Side-chain recognition between a minibinder and a DUF4262 protein

The target was a DUF4262 domain-containing protein from Geodermatophilaceae, and the sequence used may represent one domain of it. Its site combined an N-terminal helix, an exposed strand edge and a neighbouring helical surface bearing aromatic and charged side chains. All structures here were computed, and every verdict on binding came from prediction rather than experiment.

Target sequence: MTTDPQTIAWLDQEDAHLATVVRQSRFAVQYVGSGEEPGEPAFGYTVGLFGLGHPELVMVGLGPERTHALLGEVAAMVVDGRDLVPGELVSWDGWAGRLHVEVCPNPGEVLFAANRFYQRPAEYSVPAYQLAWPHCDGVFPWEAGYPCGPECQPRPGTWRA

Starting binder, 94 residues: GPADDRFIEVTPEQELLDEAVVGQPAIDRLLASGRFPTDDPTRRRIAERLRERYDDAGTSRAERAVLALEILREFLGSPAEIRAVFREIVAAAR

Backbone model:
Amino acid sequence: MTTDPQTIAWLDQEDAHLATVVRQSRFAVQYVGSGEEPGEPAFGYTVGLFGLGHPELVMVGLGPERTHALLGEVAAMVVDGRDLVPGELVSWDGWAGRLHVEVCPNPGEVLFAANRFYQRPAEYSVPAYQLAWPHCDGVFPWEAGYPCGPECQPRPGTWRA
Amino acid sequence: GPADDRFIEVTPEQELLDEAVVGQPAIDRLLASGRFPTDDPTRRRIAERLRERYDDAGTSRAERAVLALEILREFLGSPAEIRAVFREIVAAAR
């Protein structure tokens, strides 16, 4: 068993890449694919909004394309000066849906790359909001008629990376 | 959209490496405690050599994260057990 030099180099390259993206584009979106077990949903989060004085944004339960598109739209609003308020609904022209802003109470268990970038241990994590997305009928997980079980889109504080 | 350079896709294993970096203070305390003995002398010898590198002043933050995961794998043996230890480490850091 030996330490893999390519893995060490990957971490260093990711540090440099994140720094470049955040400097040039104000935020990155990191997406973590689903694990092999049923309780390991895919999720994504921003890195960079903390540098603007705003919590990072998290989404869970979606594929990479939708996660990138939706987090990117809302993060761009934050870059333009939007200060999100927990409990609000967010939408934009050209999209019929809405996202619900909620506090993520355990960001130190979710935002590992953001905390690596800002050199924060889990105990002093950068803050985060989770954006709840509606199912195809516009129904949120807490509403009657939600077509999935809780594992489809875990609620804030009930899941970790 | 067209700003695909913003999008970084990683595997759950790669995200575990990020966790190992941000959890190093708790990992340091856990490894120093001696709580992870093994009865297998070959695995113990491997883990001891890894710890010598882990403790080396020249070992980078990234290298230390990789070494921590390798040490835990020698003691625990399964990915599920490693994830459980990281949860315990993060909870203890709160």
């Amino acid at each position: 068993m030996t330490t893999d030099p390519q893995t060490i180099a990957w971490l260093d390259q990711e540090d440099a890449h994140l720094a470049t993206v955040v400097r040039q584009s104000r935020f990155a979106v990191q997406y973590v694919g689903s694990g092999e077990e049923p309780g390991e949903p895919a999720f994504g989060y921003t890195v960079g909004l903390f540098g603007l004085g705003h919590p990072e944004l998290v989404m869970v339960g979606l594929g990479p394309e939708r996660t990138h598109a939706l987090l990117g739209e809302v993060a761009a609003m934050v870059v333009d000066g939007r200060d999100l308020v927990p409990g609000e609904l967010v939408s934009w022209d050209g999209w019929a849906g809405r996202l619900h802003v909620e506090v993520c109470p355990n960001p130190g268990e979710v935002l590992f790359a953001a905390n690596r970038f800002y050199q924060r241990p889990a105990e002093y994590s950068v803050p985060a909001y989770q954006l709840a997305w509606p199912h195809c009928d516009g129904v949120f997980p807490w509403e009657a008629g939600y077509p999935c079980g809780p594992e489809c889109q875990p609620r804030p504080g009930t899941w970790r990376a | 959209g067209p700003a695909d350079d913003r999008f970084i896709e990683v595997t759950p294993e790669q995200e575990l490496l990020d966790e190992a970096v941000v959890g190093q203070p708790a990992i340091d305390r856990l490894l120093a405690s001696g709580r992870f003995p093994t009865d297998d002398p070959t695995r113990r010898r491997i883990a001891e050599r890894l710890r010598e590198r882990y403790d080396d002043a020249g070992t980078s933050r990234a290298e230390r994260a990789v070494l921590a995961l390798e040490i835990l794998r020698e003691f625990l043996g399964s990915p599920a057990e490693i994830r459980a230890v990281f949860r315990e480490i993060v909870a203890a850091a709160r």

In the starting model, binder residues 6 to 10 ran along the target strand, making backbone hydrogen bonds to target V29, Y31 and G33. The binder's second helix lay across target W10, F112 and R116, with later helices supplying further contacts. Each mutant was compared with the reference, meaning the best design up to that point.

The first mutant combined E9L and F86R. Binder E9 had rested against target Y31, while F86, in the fifth helix, only grazed target R160. The pair was predicted to impair binding, and no reliable pose emerged. An arginine near R160 may have been repelled, but the two changes were not separated.

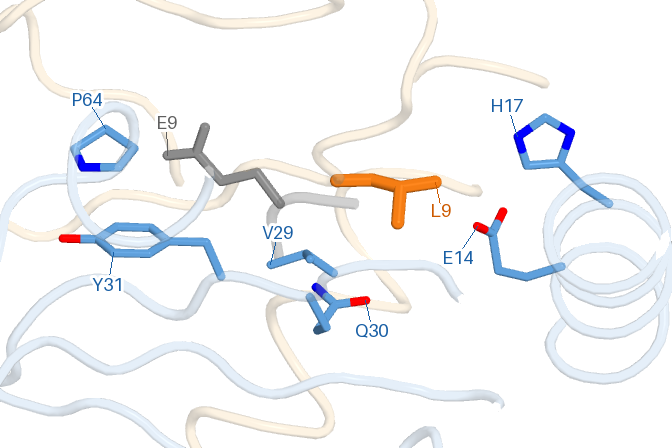
E9L near target H17, Y31 and P64, with the old side chain gray, the new one orange and target residues blue. The close-ups each come from a single predicted structure, whose polar contacts are dashed; only those that persist from model to model count as bonds in the text.

L17W enlarged a second-helix leucine that lay against target T7 and W10. This mutant ranked worse and could not be placed with confidence. The indole ring may have been too bulky for the space beside the target's N-terminal helix.

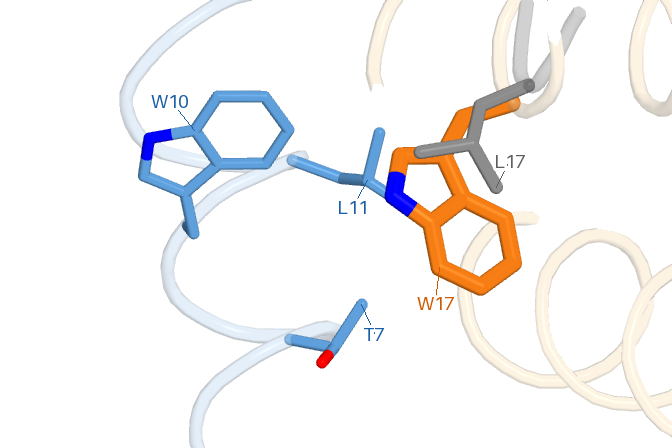
L17W beside target T7, W10 and L11.

E70T altered a fourth-helix glutamate at the fringe of target T2, T3 and D4. The mutant was predicted to bind more weakly, with an uncertain pose. Such marginal contacts did not explain the result, although threonine's low helix propensity may have mattered.

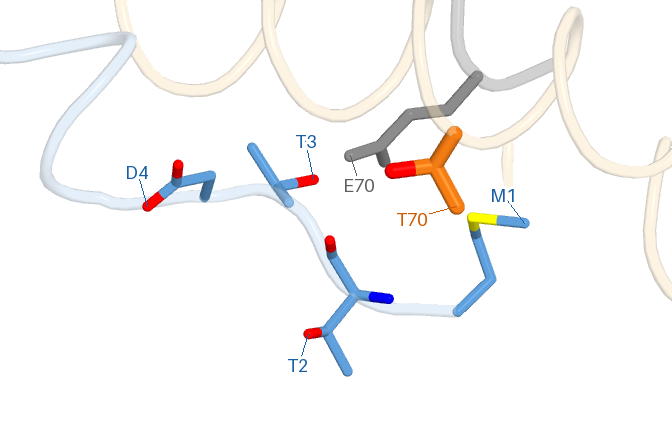
E70T overlaid on the reference pose, near target M1 to D4.

Q14R put a charge into the second helix, where glutamine had leaned on target W10. It ranked worse, leaving no dependable model of the complex. Arginine can stack on tryptophan, but this site may have suited the size and polarity of glutamine better.

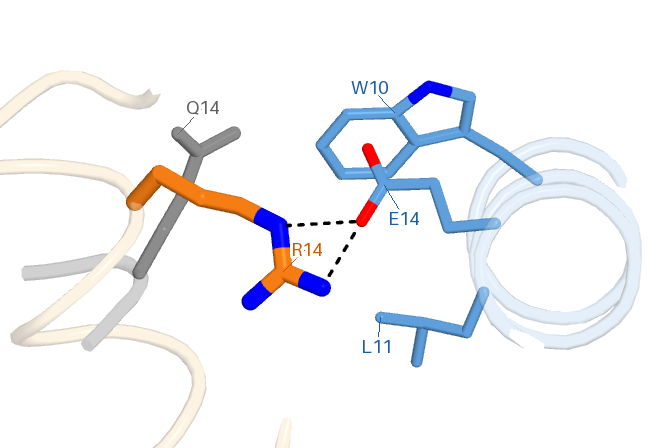
Q14R beside target W10, L11 and E14.

Q14I and E70D together revisited the contact with target W10 and the fringe near the target's N-terminus. They were predicted to impair binding, and the pose was again unresolved. Both new residues are shorter and less helix-favoring than those they replaced, though neither could be blamed individually.

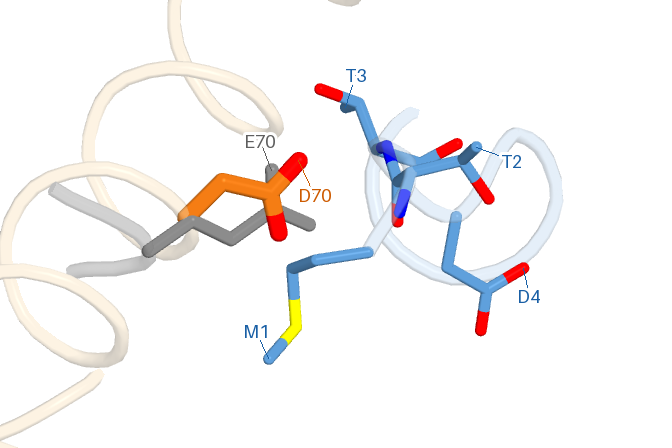
E70D overlaid on the reference pose, near target M1 to D4.

D18K reversed a charge in the second helix. The aspartate had formed a salt bridge with target R116, hydrogen-bonded to target Q30 and touched target F112 and A113. Weaker binding was predicted, without a trustworthy pose. A long, positive side chain was probably a poor neighbour for R116.

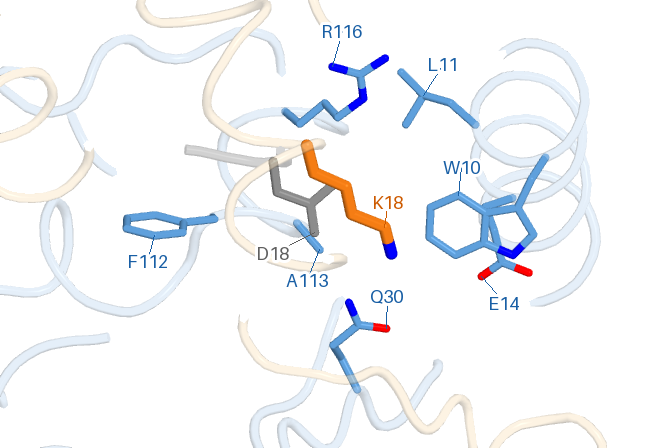
D18K among target Q30, F112, A113 and R116.

E19Y replaced the next residue, a glutamate that lay on target F112 and formed a salt bridge with target R160. The change was predicted to improve binding, and this mutant became the reference. Tyrosine kept the F112 contact and gave up the salt bridge, while binder R94 came near the like-charged R160. Aromatic packing on an exposed phenylalanine plausibly outweighed both electrostatic costs.

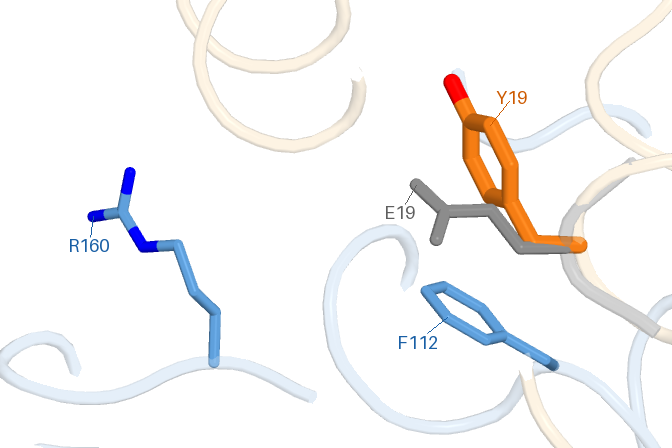
E19Y beside target F112 and R160.

R83Y introduced another tyrosine, in the fifth helix, where arginine had paired with target E40 and touched target A161. It ranked worse than the new reference and gave no convincing pose. A neutral ring presumably suited this surface, with its glutamate and chain-terminal carboxylate, less well than a flexible cation.

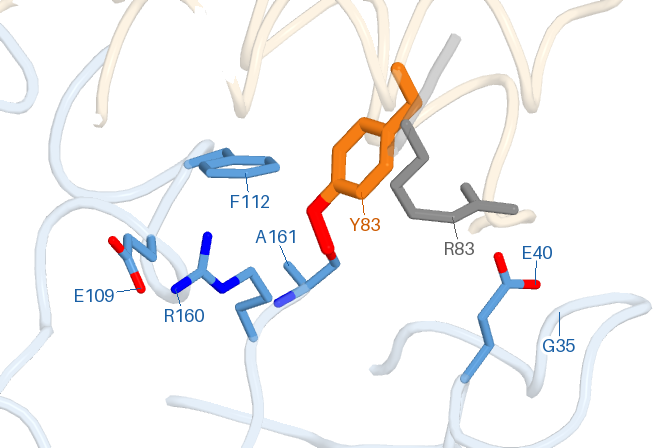
R83Y near target E40, R160 and A161.

A80D added a carboxylate to the same helix, at an alanine just within reach of target E37 and E40. The mutant was predicted to bind more weakly, and its placement was uncertain. Repulsion from the two glutamates was a likely cause.

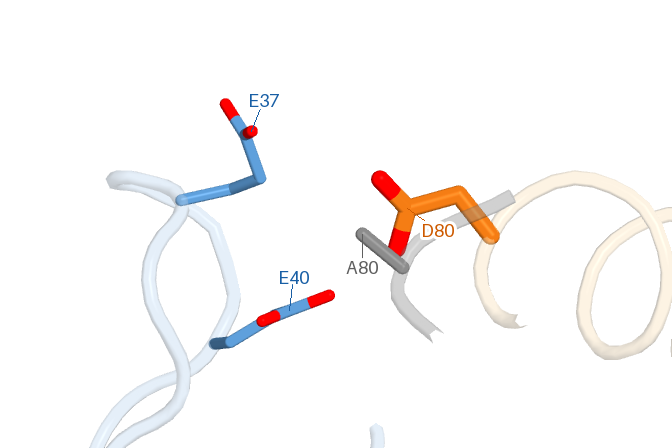
A80D near target E37 and E40.

P2H and D5T changed the binder's short first helix. P2 had no consistent partner, whereas the backbone of D5 hydrogen-bonded to target H17. The mutant ranked far worse, with no reliable pose. The contacts did not account for so large a loss, though either change might have disturbed the segment leading into the binder's strand.

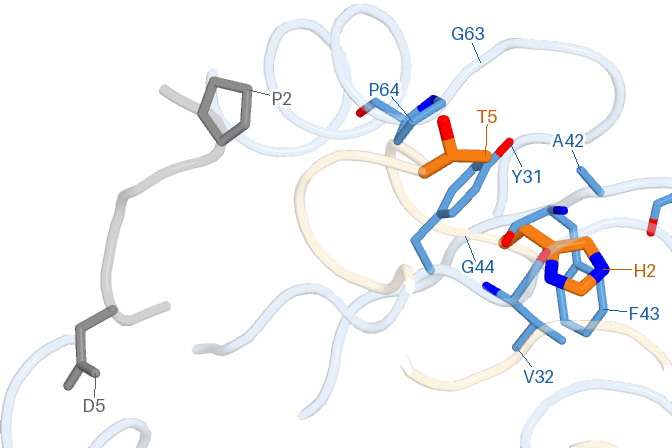
P2H and D5T overlaid on the reference pose, near target Y31, V32, F43 and P64.

I8L moved a branch point within the binder's strand. The isoleucine had touched target H17, L18 and Q30, and its backbone paired with target V29 and Y31. This change was predicted to impair binding, and the complex could not be modelled confidently. Leucine's shape may have fitted poorly here, but the contacts offered no firm explanation.

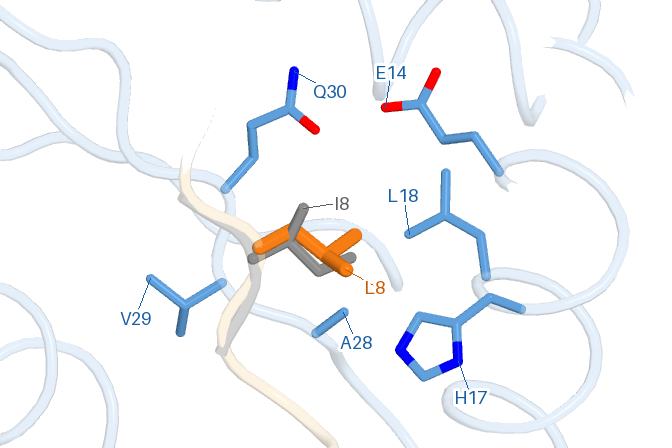
I8L among target H17, L18, V29 and Q30.

G23N gave a side chain to a second-helix glycine that had no lasting contact with the target. The mutant ranked far better and became the reference. Asparagine hydrogen-bonded to the backbone of target A122. New contacts also joined binder V22 to target Q119, binder R87 to target E109 and binder V90 to target G108. Binder L17 lost target T7, binder A62 lost target L11, and the salt bridge from binder R83 to target E40 disappeared. The new hydrogen bond probably anchored this part of the helix to the target loop, and replacing a flexible glycine may also have steadied it.

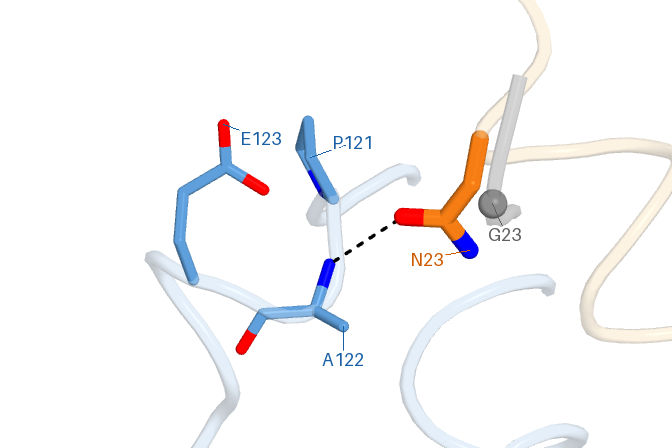
G23N beside target P121, A122 and E123.

I8R returned to the strand isoleucine, which now lay against target H17 and L18. The mutant ranked about the same, so the reference was kept. Arginine preserved the backbone pairing and the H17 contact, lost L18 and formed a salt bridge with target E14. The ion pair may have offset the lost packing. Isoleucine was thus replaceable here, although leucine had been tested on an earlier reference and was not directly comparable.

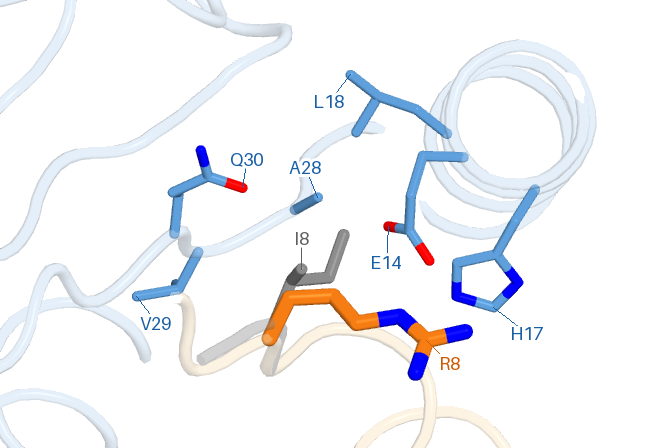
I8R near target E14, H17 and L18.

D18N and E81A each removed a negative charge. Binder D18 still hydrogen-bonded to target Q30, touched target F112 and A113 and paired with target R116, while E81, in the fifth helix, had no regular partner. The mutant was predicted to bind more tightly, and both changes entered the reference. N18 kept the packing and hydrogen-bonded to R116, giving up the salt bridge and the bond to Q30, while A81 stayed clear of the target. The amide may have been easier to bury than a carboxylate, or alanine may have stabilized its helix, so neither change could take sole credit. Read alongside D18K, the result suggested that position 18 needed compatibility with R116 more than a negative charge.

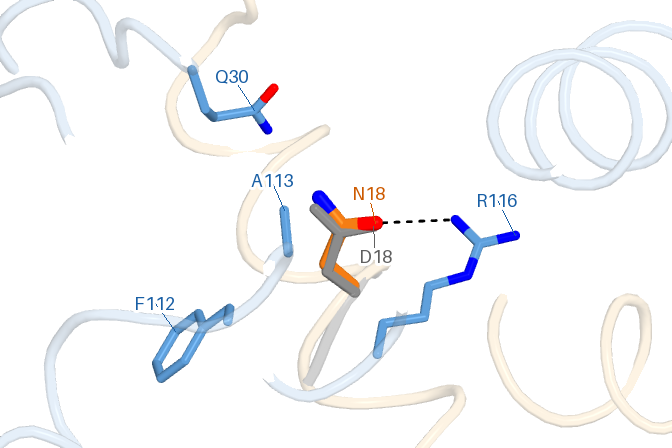
D18N among target Q30, F112, A113 and R116.

V22L lengthened a second-helix valine that rested on target R116 and Q119. Predicted binding was essentially unchanged, and the reference kept valine. Leucine retained both contacts and also reached target N115, R120 and P121. Extra contact with this largely polar surface apparently brought little benefit.

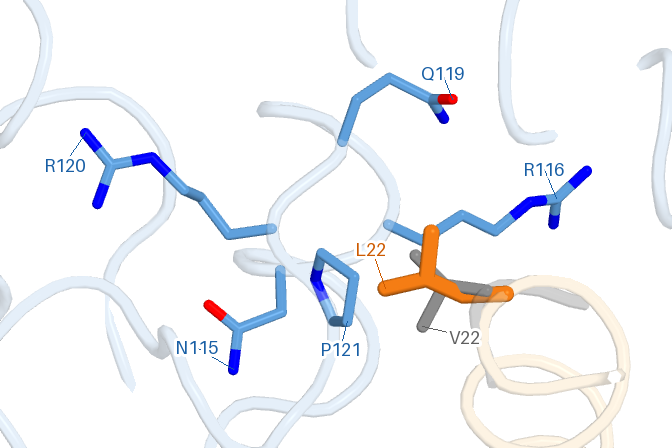
V22L against target N115, R116, Q119, R120 and P121.

The best design carried D18N, E19Y, G23N and E81A. It ranked far better than the start, and its interface was predicted with confidence. In this model, binder R83 again paired with target E40, and binder A62 again touched target L11.

Final binder: GPADDRFIEVTPEQELLNYAVVNQPAIDRLLASGRFPTDDPTRRRIAERLRERYDDAGTSRAERAVLALEILREFLGSPAAIRAVFREIVAAAR

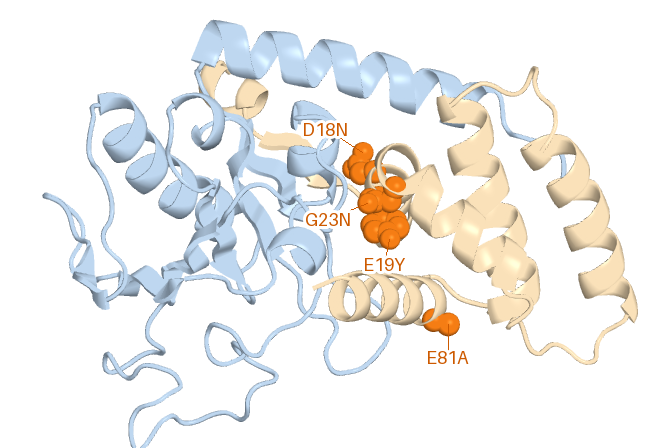
The final complex, with the target pale blue, the binder pale orange and the side chains that differ from the start as orange spheres.

The predictions favored a binder that paired its backbone with the target strand and laid a helix across target W10, F112 and R116. Binder F7 on target Y31 and P64, and binder E15 hydrogen-bonded to target Q30 and Y45, were present in both the starting and final models, though neither was varied. On the strand, binder position 8 accepted isoleucine or an arginine reaching target E14. Along the helix, the preferred residues were glutamine at 14 and leucine at 17 against target W10, a compact hydrogen-bond acceptor at 18 facing target R116, and tyrosine at 19 on target F112. Valine or leucine served at 22, and the largest predicted gain came from asparagine at 23, bonded to the backbone of target A122.

The predictions also favored keeping the binder's N-terminal segment, its glutamate at 70 and its arginine at 83. They argued against leucine at 8, arginine at 14, a bulky ring at 17, a positive charge facing target R116, and an acid beside target E37 and E40.